# Fitting an antibody to a mixed surface on MoaD

A protein surface that mixes hydrophobic, polar and charged side chains poses a chemical problem: a binder must cover the greasy parts without leaving buried charges and hydrogen-bonding groups unpaired. The target here is bacterial MoaD, a subunit of molybdopterin synthase, and the binder is an antibody Fv.

Target sequence: MTAMVHIHLVHRQHTDGNKTVEVNGDTVGRALADLIRQYPAMEKELFDKKGGLHGHIEIYLNAESAFPGELEKPVAPGDDIQIITFLAGG

Starting Fv: VH: EVQLQQSGAELVKPGASVKLSCKASGYSLNDSFIYWVKQRPGQGPEWIGEINYNKVIAKFNEKFKSKATLTVDKSSSTAYIQLSSLTSEDSAVYYCSSKWWDIETNEMKDYWGQGTTLTVSS VL: DVVMTQTPKFLLVSAGDRVTITCKASQSVLNDVAWYQQKPGQSPKLLIYYASIRYTGVPDRFTGSGYGTDFTFTISAVQAEDLAVYFCQQDTQDPVTFGGGTKLEIK

Predicted complex (target, then binder):
Amino acid sequence: MTAMVHIHLVHRQHTDGNKTVEVNGDTVGRALADLIRQYPAMEKELFDKKGGLHGHIEIYLNAESAFPGELEKPVAPGDDIQIITFLAGG
Amino acid sequence: EVQLQQSGAELVKPGASVKLSCKASGYSLNDSFIYWVKQRPGQGPEWIGEINYNKVIAKFNEKFKSKATLTVDKSSSTAYIQLSSLTSEDSAVYYCSSKWWDIETNEMKDYWGQGTTLTVSS
Amino acid sequence: DVVMTQTPKFLLVSAGDRVTITCKASQSVLNDVAWYQQKPGQSPKLLIYYASIRYTGVPDRFTGSGYGTDFTFTISAVQAEDLAVYFCQQDTQDPVTFGGGTKLEIK
Repeated sequence: MTAMVHIHLVHRQHTDGNKTVEVNGDTVGRALADLIRQYPAMEKELFDKKGGLHGHIEIYLNAESAFPGELEKPVAPGDDIQIITFLAGG
Repeated sequence: EVQLQQSGAELVKPGASVKLSCKASGYSLNDSFIYWVKQRPGQGPEWIGEINYNKVIAKFNEKFKSKATLTVDKSSSTAYIQLSSLTSEDSAVYYCSSKWWDIETNEMKDYWGQGTTLTVSS
Repeated sequence: DVVMTQTPKFLLVSAGDRVTITCKASQSVLNDVAWYQQKPGQSPKLLIYYASIRYTGVPDRFTGSGYGTDFTFTISAVQAEDLAVYFCQQDTQDPVTFGGGTKLEIK
């Protein structure tokens, strides 16, 4: 059972140009861990050294913000997880 | 300055193949993707596919999968599209485009070649 | 494939008029929608990306908005140099798809 992670353009060089990545995981945290298993370079893009999401990373789950407690939010098959990088001046 | 310089117009017969080029200058293709777009007169563009320059991995719109082949030559910073089994439906302007996120300025960069007109005529 | 239905197909307006163009996606494309300007004989030029962000150097009379399926592009006060065809594009799902275009003419 898979969900879909939507990759912002800033990160697509780390996913071989793929705009979406199918992931396994029943929480956002586990889904992102599966993304990193497939594309290890994404770890530093998403997480700081303490294991928390970088402050400029926003996670949307089915078009709704997952903040706060992003990583614990439950994920169902067919869900959409959008990674949004905060854009300066935007 | 970033430029994508495309090869000149082509007039070809039905059934032939043609190879169009897109030379990049002013930046390294190693950090970008080259997109190919078909546009017929009076119509919106159609995305043919893209090639990851660094990994040399191509993705295609299913519509064009048997029509187009995408390649790169890293030494000359040139991307190519080869179109096979040409018909009049292939007559169009073909664009290459490159798009990436500039981490230092935190903004998108988007560049297009000038286009190559392909005419398939009996 | 995501179908981007763009309206209107044609506009004839006066300089200074407000122009509104819409695109409706056949399924959600989140916010990865761009708007392009194509002047006669030229390649497309990016105006707006991620639905609402102006590309570098684009005048602020050009704006965009939307999320999901409904997207709007606006020119607040049209100038003669804005004569062009305008296209929306979604880049959320492969294949990348474009709207059919809106031809803008100025009297």

All structures and binding effects here come from computation, not measurement, and may be mistaken. Binder residues are marked heavy or light and numbered sequentially along each chain. Each design is made from, and compared with, the baseline, meaning the best sequence so far.

## Design 1

What follows from heavy K to T at position 59 and light I to F at position 53? The starting Fv has no reliable pose, so its contacts are unknown.

Computed binding goes down, and the baseline stays. The variant cannot be placed reliably either.

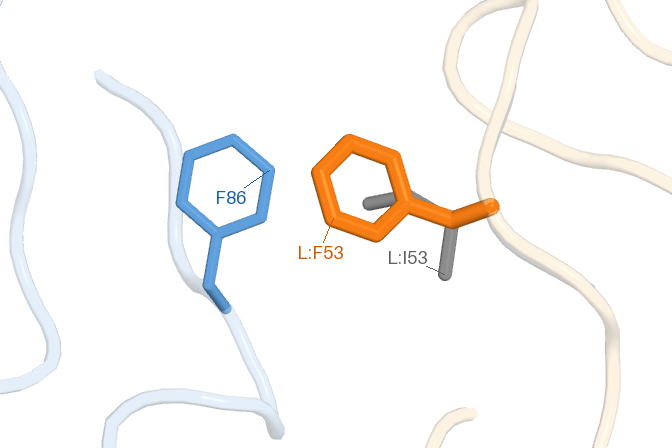
Light I to F at position 53 near target F86, with the old binder overlaid on the new pose (old side chain gray, new orange, target blue). Throughout, dashed lines are the polar contacts of just the one model drawn; the discussion ignores those that don't recur across predictions.

## Design 2

How does the third heavy loop take N to Y at position 106 and M to I at position 108? Neither original residue has known partners.

The pair is predicted to be damaging and is dropped. The pose remains too uncertain to say why.

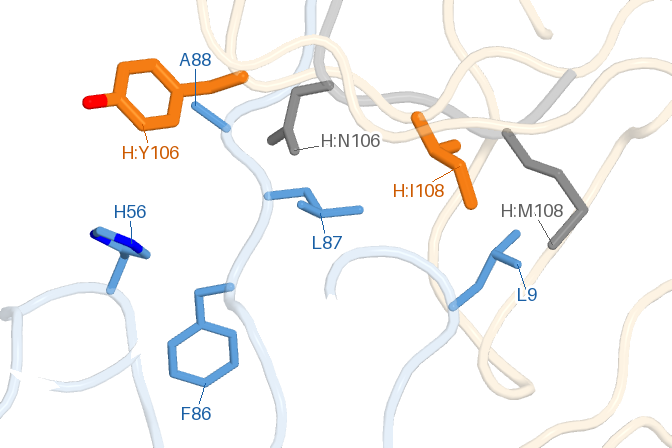
Heavy N to Y at position 106 and M to I at position 108, with target L9, H56 and L87.

## Design 3

What about heavy E to P at position 50 and light L to I at position 30, where contacts are also unresolved?

Computed binding goes down, so neither is kept. Proline can strain a backbone, but no trustworthy pose supports an explanation.

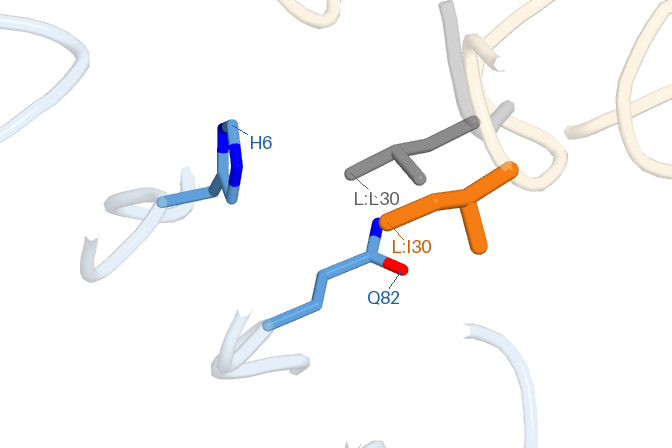
Light L to I at position 30, with target H6 and Q82.

## Design 4

With their original partners unknown, what comes of light Y to V at position 50, D to T at position 94 and V to E at position 96?

The set is predicted to be tolerated, with no clear gain. Placement is still uncertain, and the baseline stands.

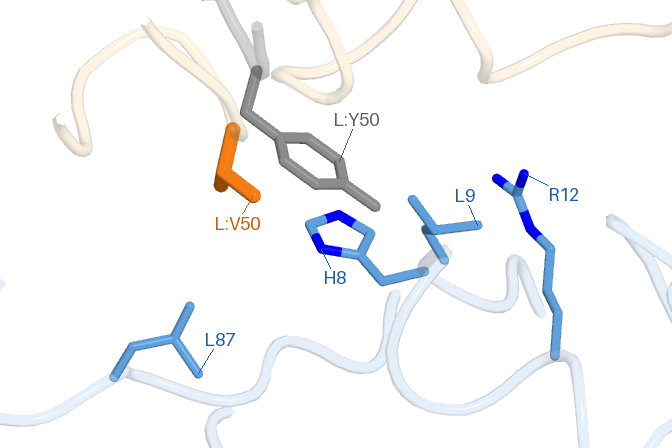
Light Y to V at position 50, with target H8, L9, R12 and L87.

## Design 5

What happens with light D to W at position 32 and D to E at position 94? Neither aspartate has an assignable contact.

The mutations are predicted to be damaging and are discarded. No dependable pose reveals the cause.

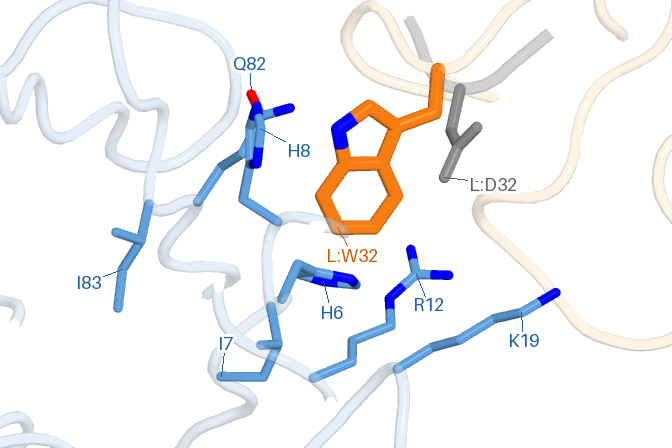
Light D to W at position 32, with target residues including H6, R12 and K19.

## Design 6

What do heavy N to L at position 52 and light L to F at position 30 do? Again, the old contacts are unknown.

Computed binding goes up sharply, and this becomes the baseline. A credible pose appears: heavy L52 rests against target Q13 and D16, and light F30 against target H6, D80 and Q82. Nonpolar packing on the carbon portions of these polar residues may settle the complex, although neither mutation is tested alone.

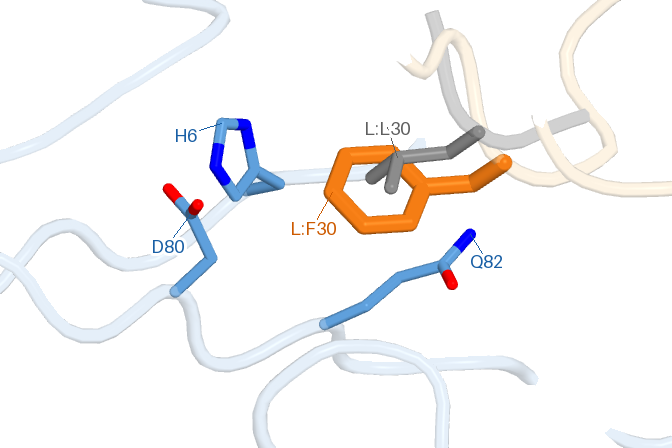
Light L to F at position 30, with target H6, D80 and Q82.

## Design 7

What results from heavy E to F at position 50 and light F to L at position 30? The glutamate forms a salt bridge with target K19, while light F30 covers target H6, D80 and Q82.

Computed binding goes down steeply, and the baseline holds. Heavy F50 meets target G17, light L30 keeps target H6 and Q82, and light Y67 loses its hydrogen bond to target Q82. The missing salt bridge is a plausible cause, since phenylalanine cannot pair with a charge.

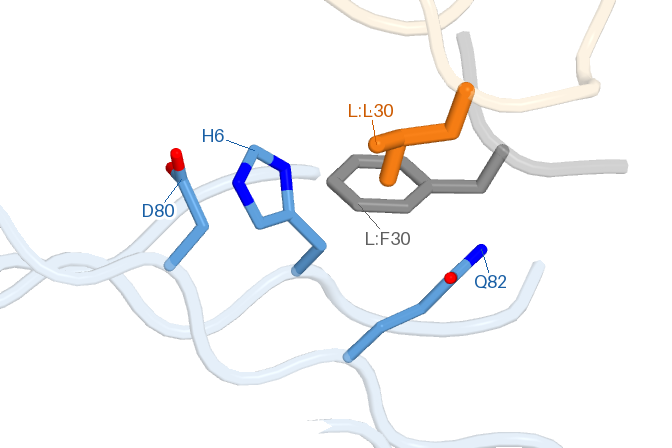
Light F to L at position 30, with target H6, D80 and Q82.

## Design 8

How do heavy N to G at position 54, heavy W to T at position 100 and light F to M at position 30 fare? The heavy residues graze target Q13 and L9, respectively; light F30 lies against target H6, D80 and Q82.

They are predicted to be damaging and are dropped. Both heavy positions lose contact, and light M30 retains target H6 and Q82. Elsewhere, heavy E50 and K59 lose their polar links to target K19 and N18, which may explain the decline.

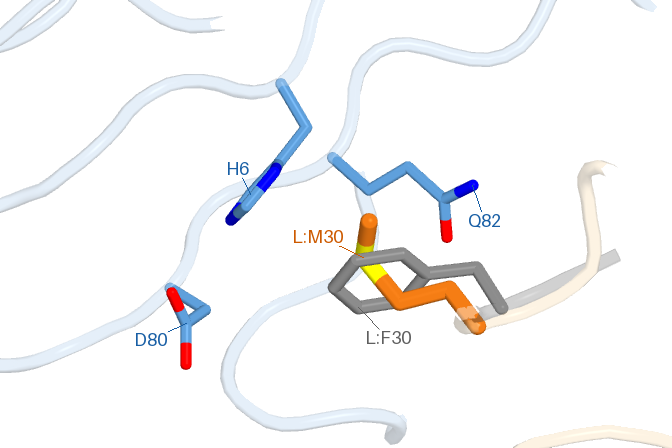
Light F to M at position 30, with target H6, D80 and Q82.

## Design 9

What is the effect of heavy Y to S at position 35 and light Y to R at position 49? Heavy Y35 only brushes target R12 and K19, and light Y49, in the framework, has no steady partner.

Computed binding goes down greatly, leaving the baseline unchanged. Heavy S35 makes no lasting contact, and light R49 skims target L87. Heavy E50 loses its bridge to target K19, and heavy K55 its hydrogen bond to the target Q13 backbone. Either tyrosine may therefore support other interface residues.

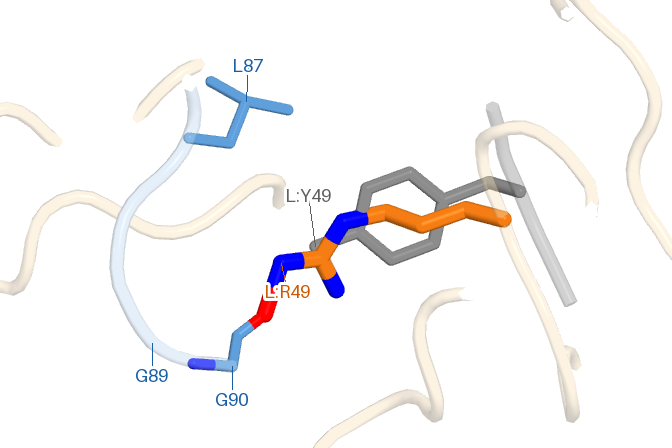
Light Y to R at position 49, with target L87, G89 and G90.

## Design 10

What comes of heavy N to S at position 54 and light D to N at position 94? Heavy N54 grazes target Q13, while light D94 lies against target K19 in a salt bridge.

The pair is predicted to be advantageous and enters the baseline. Heavy S54 has no steady contact, light N94 packs and hydrogen-bonds with target K19, and heavy N106 gains packing against target L87. A neutral amide may suffice because that lysine has other acidic partners, though the credit cannot be divided.

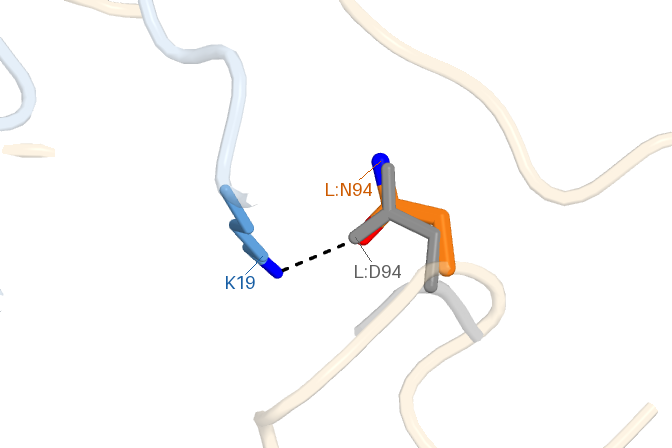
Light D to N at position 94, with target K19.

## Design 11

What about heavy I to R at position 57, light F to M at position 30 and light T to Y at position 92? Heavy I57 rests on target D16, light F30 meets target H6, D80 and Q82, and light T92 brushes target H6, K19 and T20.

Computed binding goes down, so none is retained. Heavy R57 hardly reaches target D16, light M30 loses target Q82, and light Y92 lies against target H6 and T20. Lost packing may outweigh the added contacts, which include hydrogen bonds elsewhere. Placing arginine near an acid does not guarantee a salt bridge.

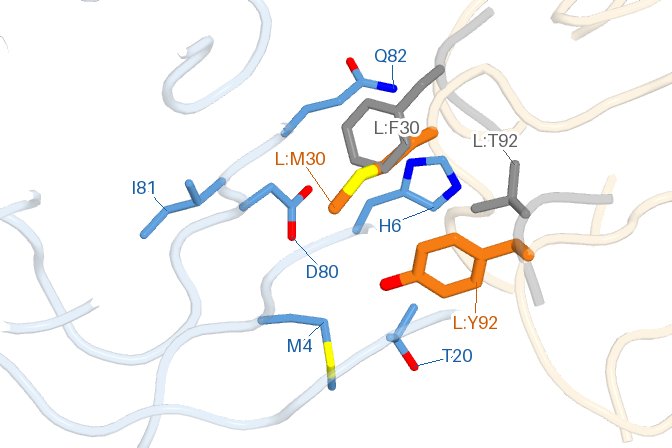
Light F to M at position 30 and T to Y at position 92, with target H6, T20, D80 and Q82.

## Design 12

What follows from heavy D to N at position 110, light F to L at position 30 and light T to A at position 92? Heavy D110 has no steady target partner, light F30 covers target H6, D80 and Q82, and light T92 grazes target H6, K19 and T20.

Computed binding goes up, and all three carry forward. Heavy N110 stays out of contact, light L30 meets target H6 and Q82, and light A92 skims target K19 and T20. These contacts do not explain the gain. Leucine's return does suggest that the heavy mutation was the main liability in design 7.

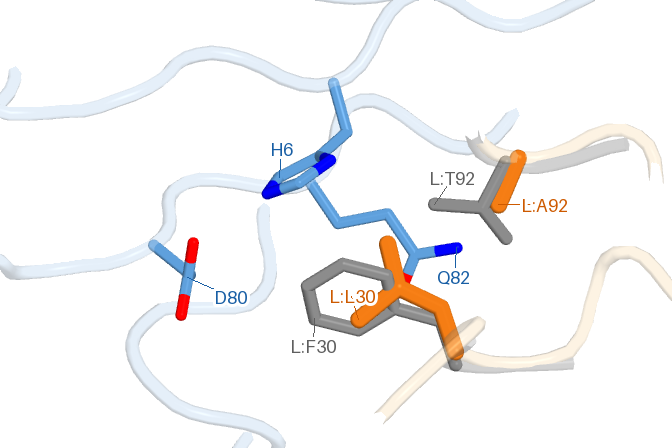
Light F to L at position 30 and T to A at position 92, with target H6, D80 and Q82.

## Design 13

How does the heavy chain take S to T at position 28 and W to Y at position 100? The serine has no stable contact, and the tryptophan just reaches target L9.

Computed binding is about level, and the baseline stays. Heavy T28 remains out of contact and heavy Y100 still grazes target L9, as might be expected of conservative changes at the margin.

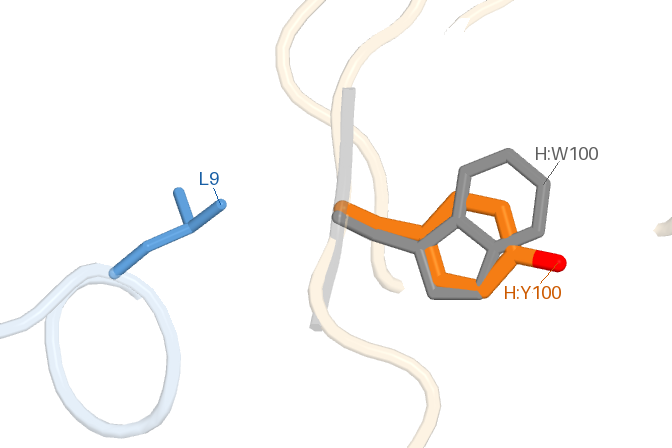
Heavy W to Y at position 100, with target L9.

## Design 14

What happens with heavy D to G at position 31 and I to L at position 57? The aspartate brushes target Q13, and the isoleucine sits against target D16.

The pair is predicted to be tolerated but is not adopted. Both contacts persist, suggesting that leucine can supply much the same packing as isoleucine.

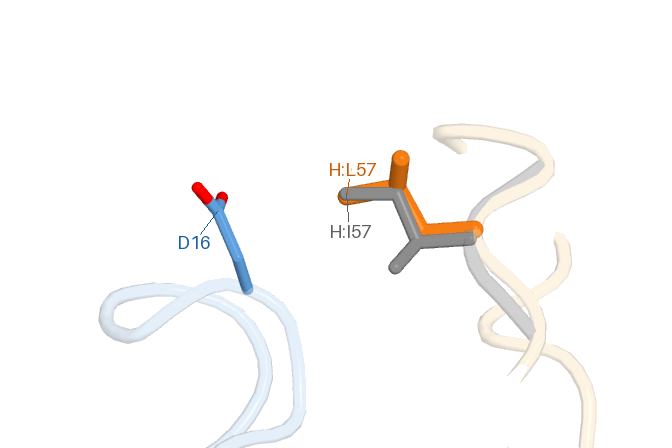
Heavy I to L at position 57, with target D16.

## Design 15

What do heavy Y to L at position 35, L to R at position 52 and I to L at position 57 do together? Heavy Y35 grazes target K19, heavy L52 covers target Q13 and D16, and heavy I57 also meets that aspartate.

They are predicted to be severely damaging and are discarded. Heavy L35 loses contact, heavy L57 keeps its own, and heavy R52 hydrogen-bonds to target Q13 but leaves D16. Heavy E50 and K55 lose their links to target K19 and Q13, as in design 9, which also replaces heavy Y35. Since heavy L57 is tolerated in design 14, suspicion falls on the other two mutations.

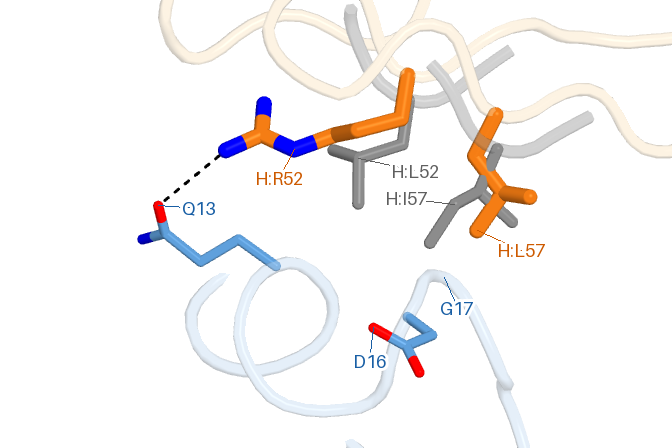
Heavy L to R at position 52 and I to L at position 57, with target Q13, D16 and G17.

## Design 16

What results from heavy D to Y at position 31 and W to S at position 101? The aspartate skims target Q13, and the tryptophan spans target H8, L9 and V10.

Computed binding goes down sharply, and the baseline stands. Heavy Y31 still grazes target Q13, but heavy S101 keeps only target V10. Despite new packing elsewhere, heavy N106 and light Y50 lose their hydrogen bonds to the target backbone. Removing the broad indole ring from a largely hydrophobic patch is the likelier cause.

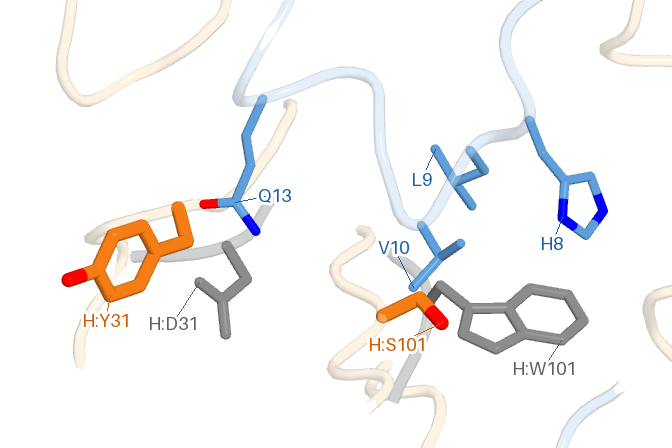
Heavy W to S at position 101 and D to Y at position 31, with target H8, L9, V10 and Q13.

## Design 17

How do heavy F to Y at position 33, E to W at position 50 and L to Q at position 52 fare? Heavy F33 contacts target L9, R12 and G17, heavy E50 pairs with target K19, and heavy L52 rests on target Q13 and D16.

The set is predicted to be highly damaging and is dropped. No reliable pose remains. Losing a salt bridge and nonpolar packing together could be responsible, but the effects cannot be separated.

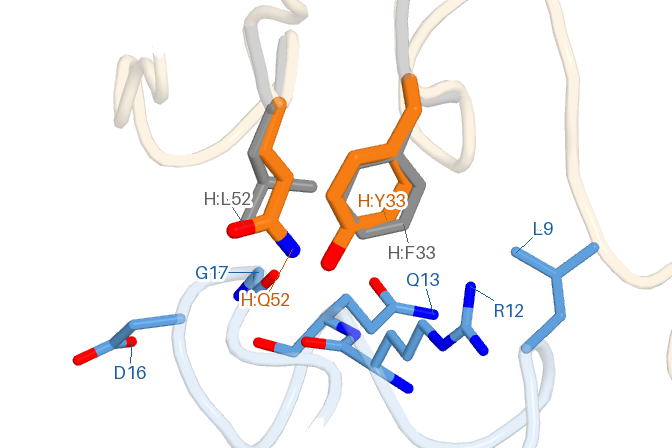
Heavy F to Y at position 33 and L to Q at position 52, overlaid on the earlier pose with target L9, R12, Q13, D16 and G17.

## The best design and what MoaD asks of a binder

Design 12 is best overall, with predicted binding far above the start. It carries heavy L52, S54 and N110 and light A92 and N94, while light position 30 is back to its original leucine.

Final Fv: VH: EVQLQQSGAELVKPGASVKLSCKASGYSLNDSFIYWVKQRPGQGPEWIGEILYSKVIAKFNEKFKSKATLTVDKSSSTAYIQLSSLTSEDSAVYYCSSKWWDIETNEMKNYWGQGTTLTVSS VL: DVVMTQTPKFLLVSAGDRVTITCKASQSVLNDVAWYQQKPGQSPKLLIYYASIRYTGVPDRFTGSGYGTDFTFTISAVQAEDLAVYFCQQDAQNPVTFGGGTKLEIK

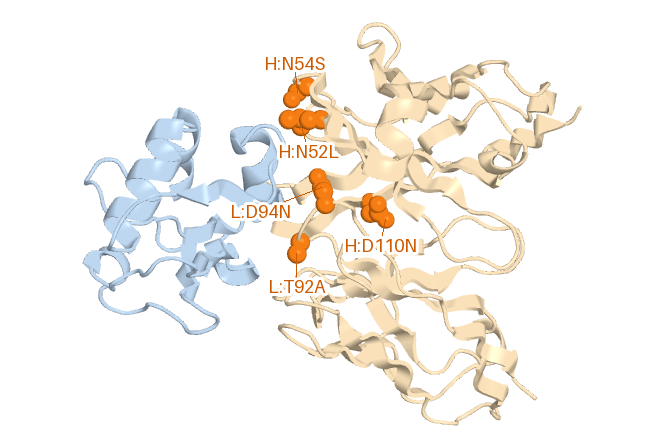
The final complex, with the target pale blue, the binder pale orange and side chains that differ from the start as orange spheres.

The predictions favor broad hydrophobic cover around target L9, supplied by aromatic heavy F33 and W101 alongside heavy M108. They also favor aliphatic side chains at heavy 52 and 57 against the target Q13 and D16 region. At light 30, leucine is enough to cover target H6 and Q82.

The modelled interface matches the target's charges: heavy E50 pairs with target K19, light D32 with target R12, light D91 with both, and heavy K55 with target D16. Hydrogen bonds complete it, from light N94 to target K19, light N31 and Y67 to target Q82, heavy K59 to target N18, and light Y50 and heavy N106 to the target backbone.

Because the mutations come in groups, the cautions are inferences. The predictions disfavor replacing the acid at heavy 50, shrinking heavy W101 or Y35, and putting long polar side chains at heavy 52 or 57, where compact nonpolar packing appears to serve better.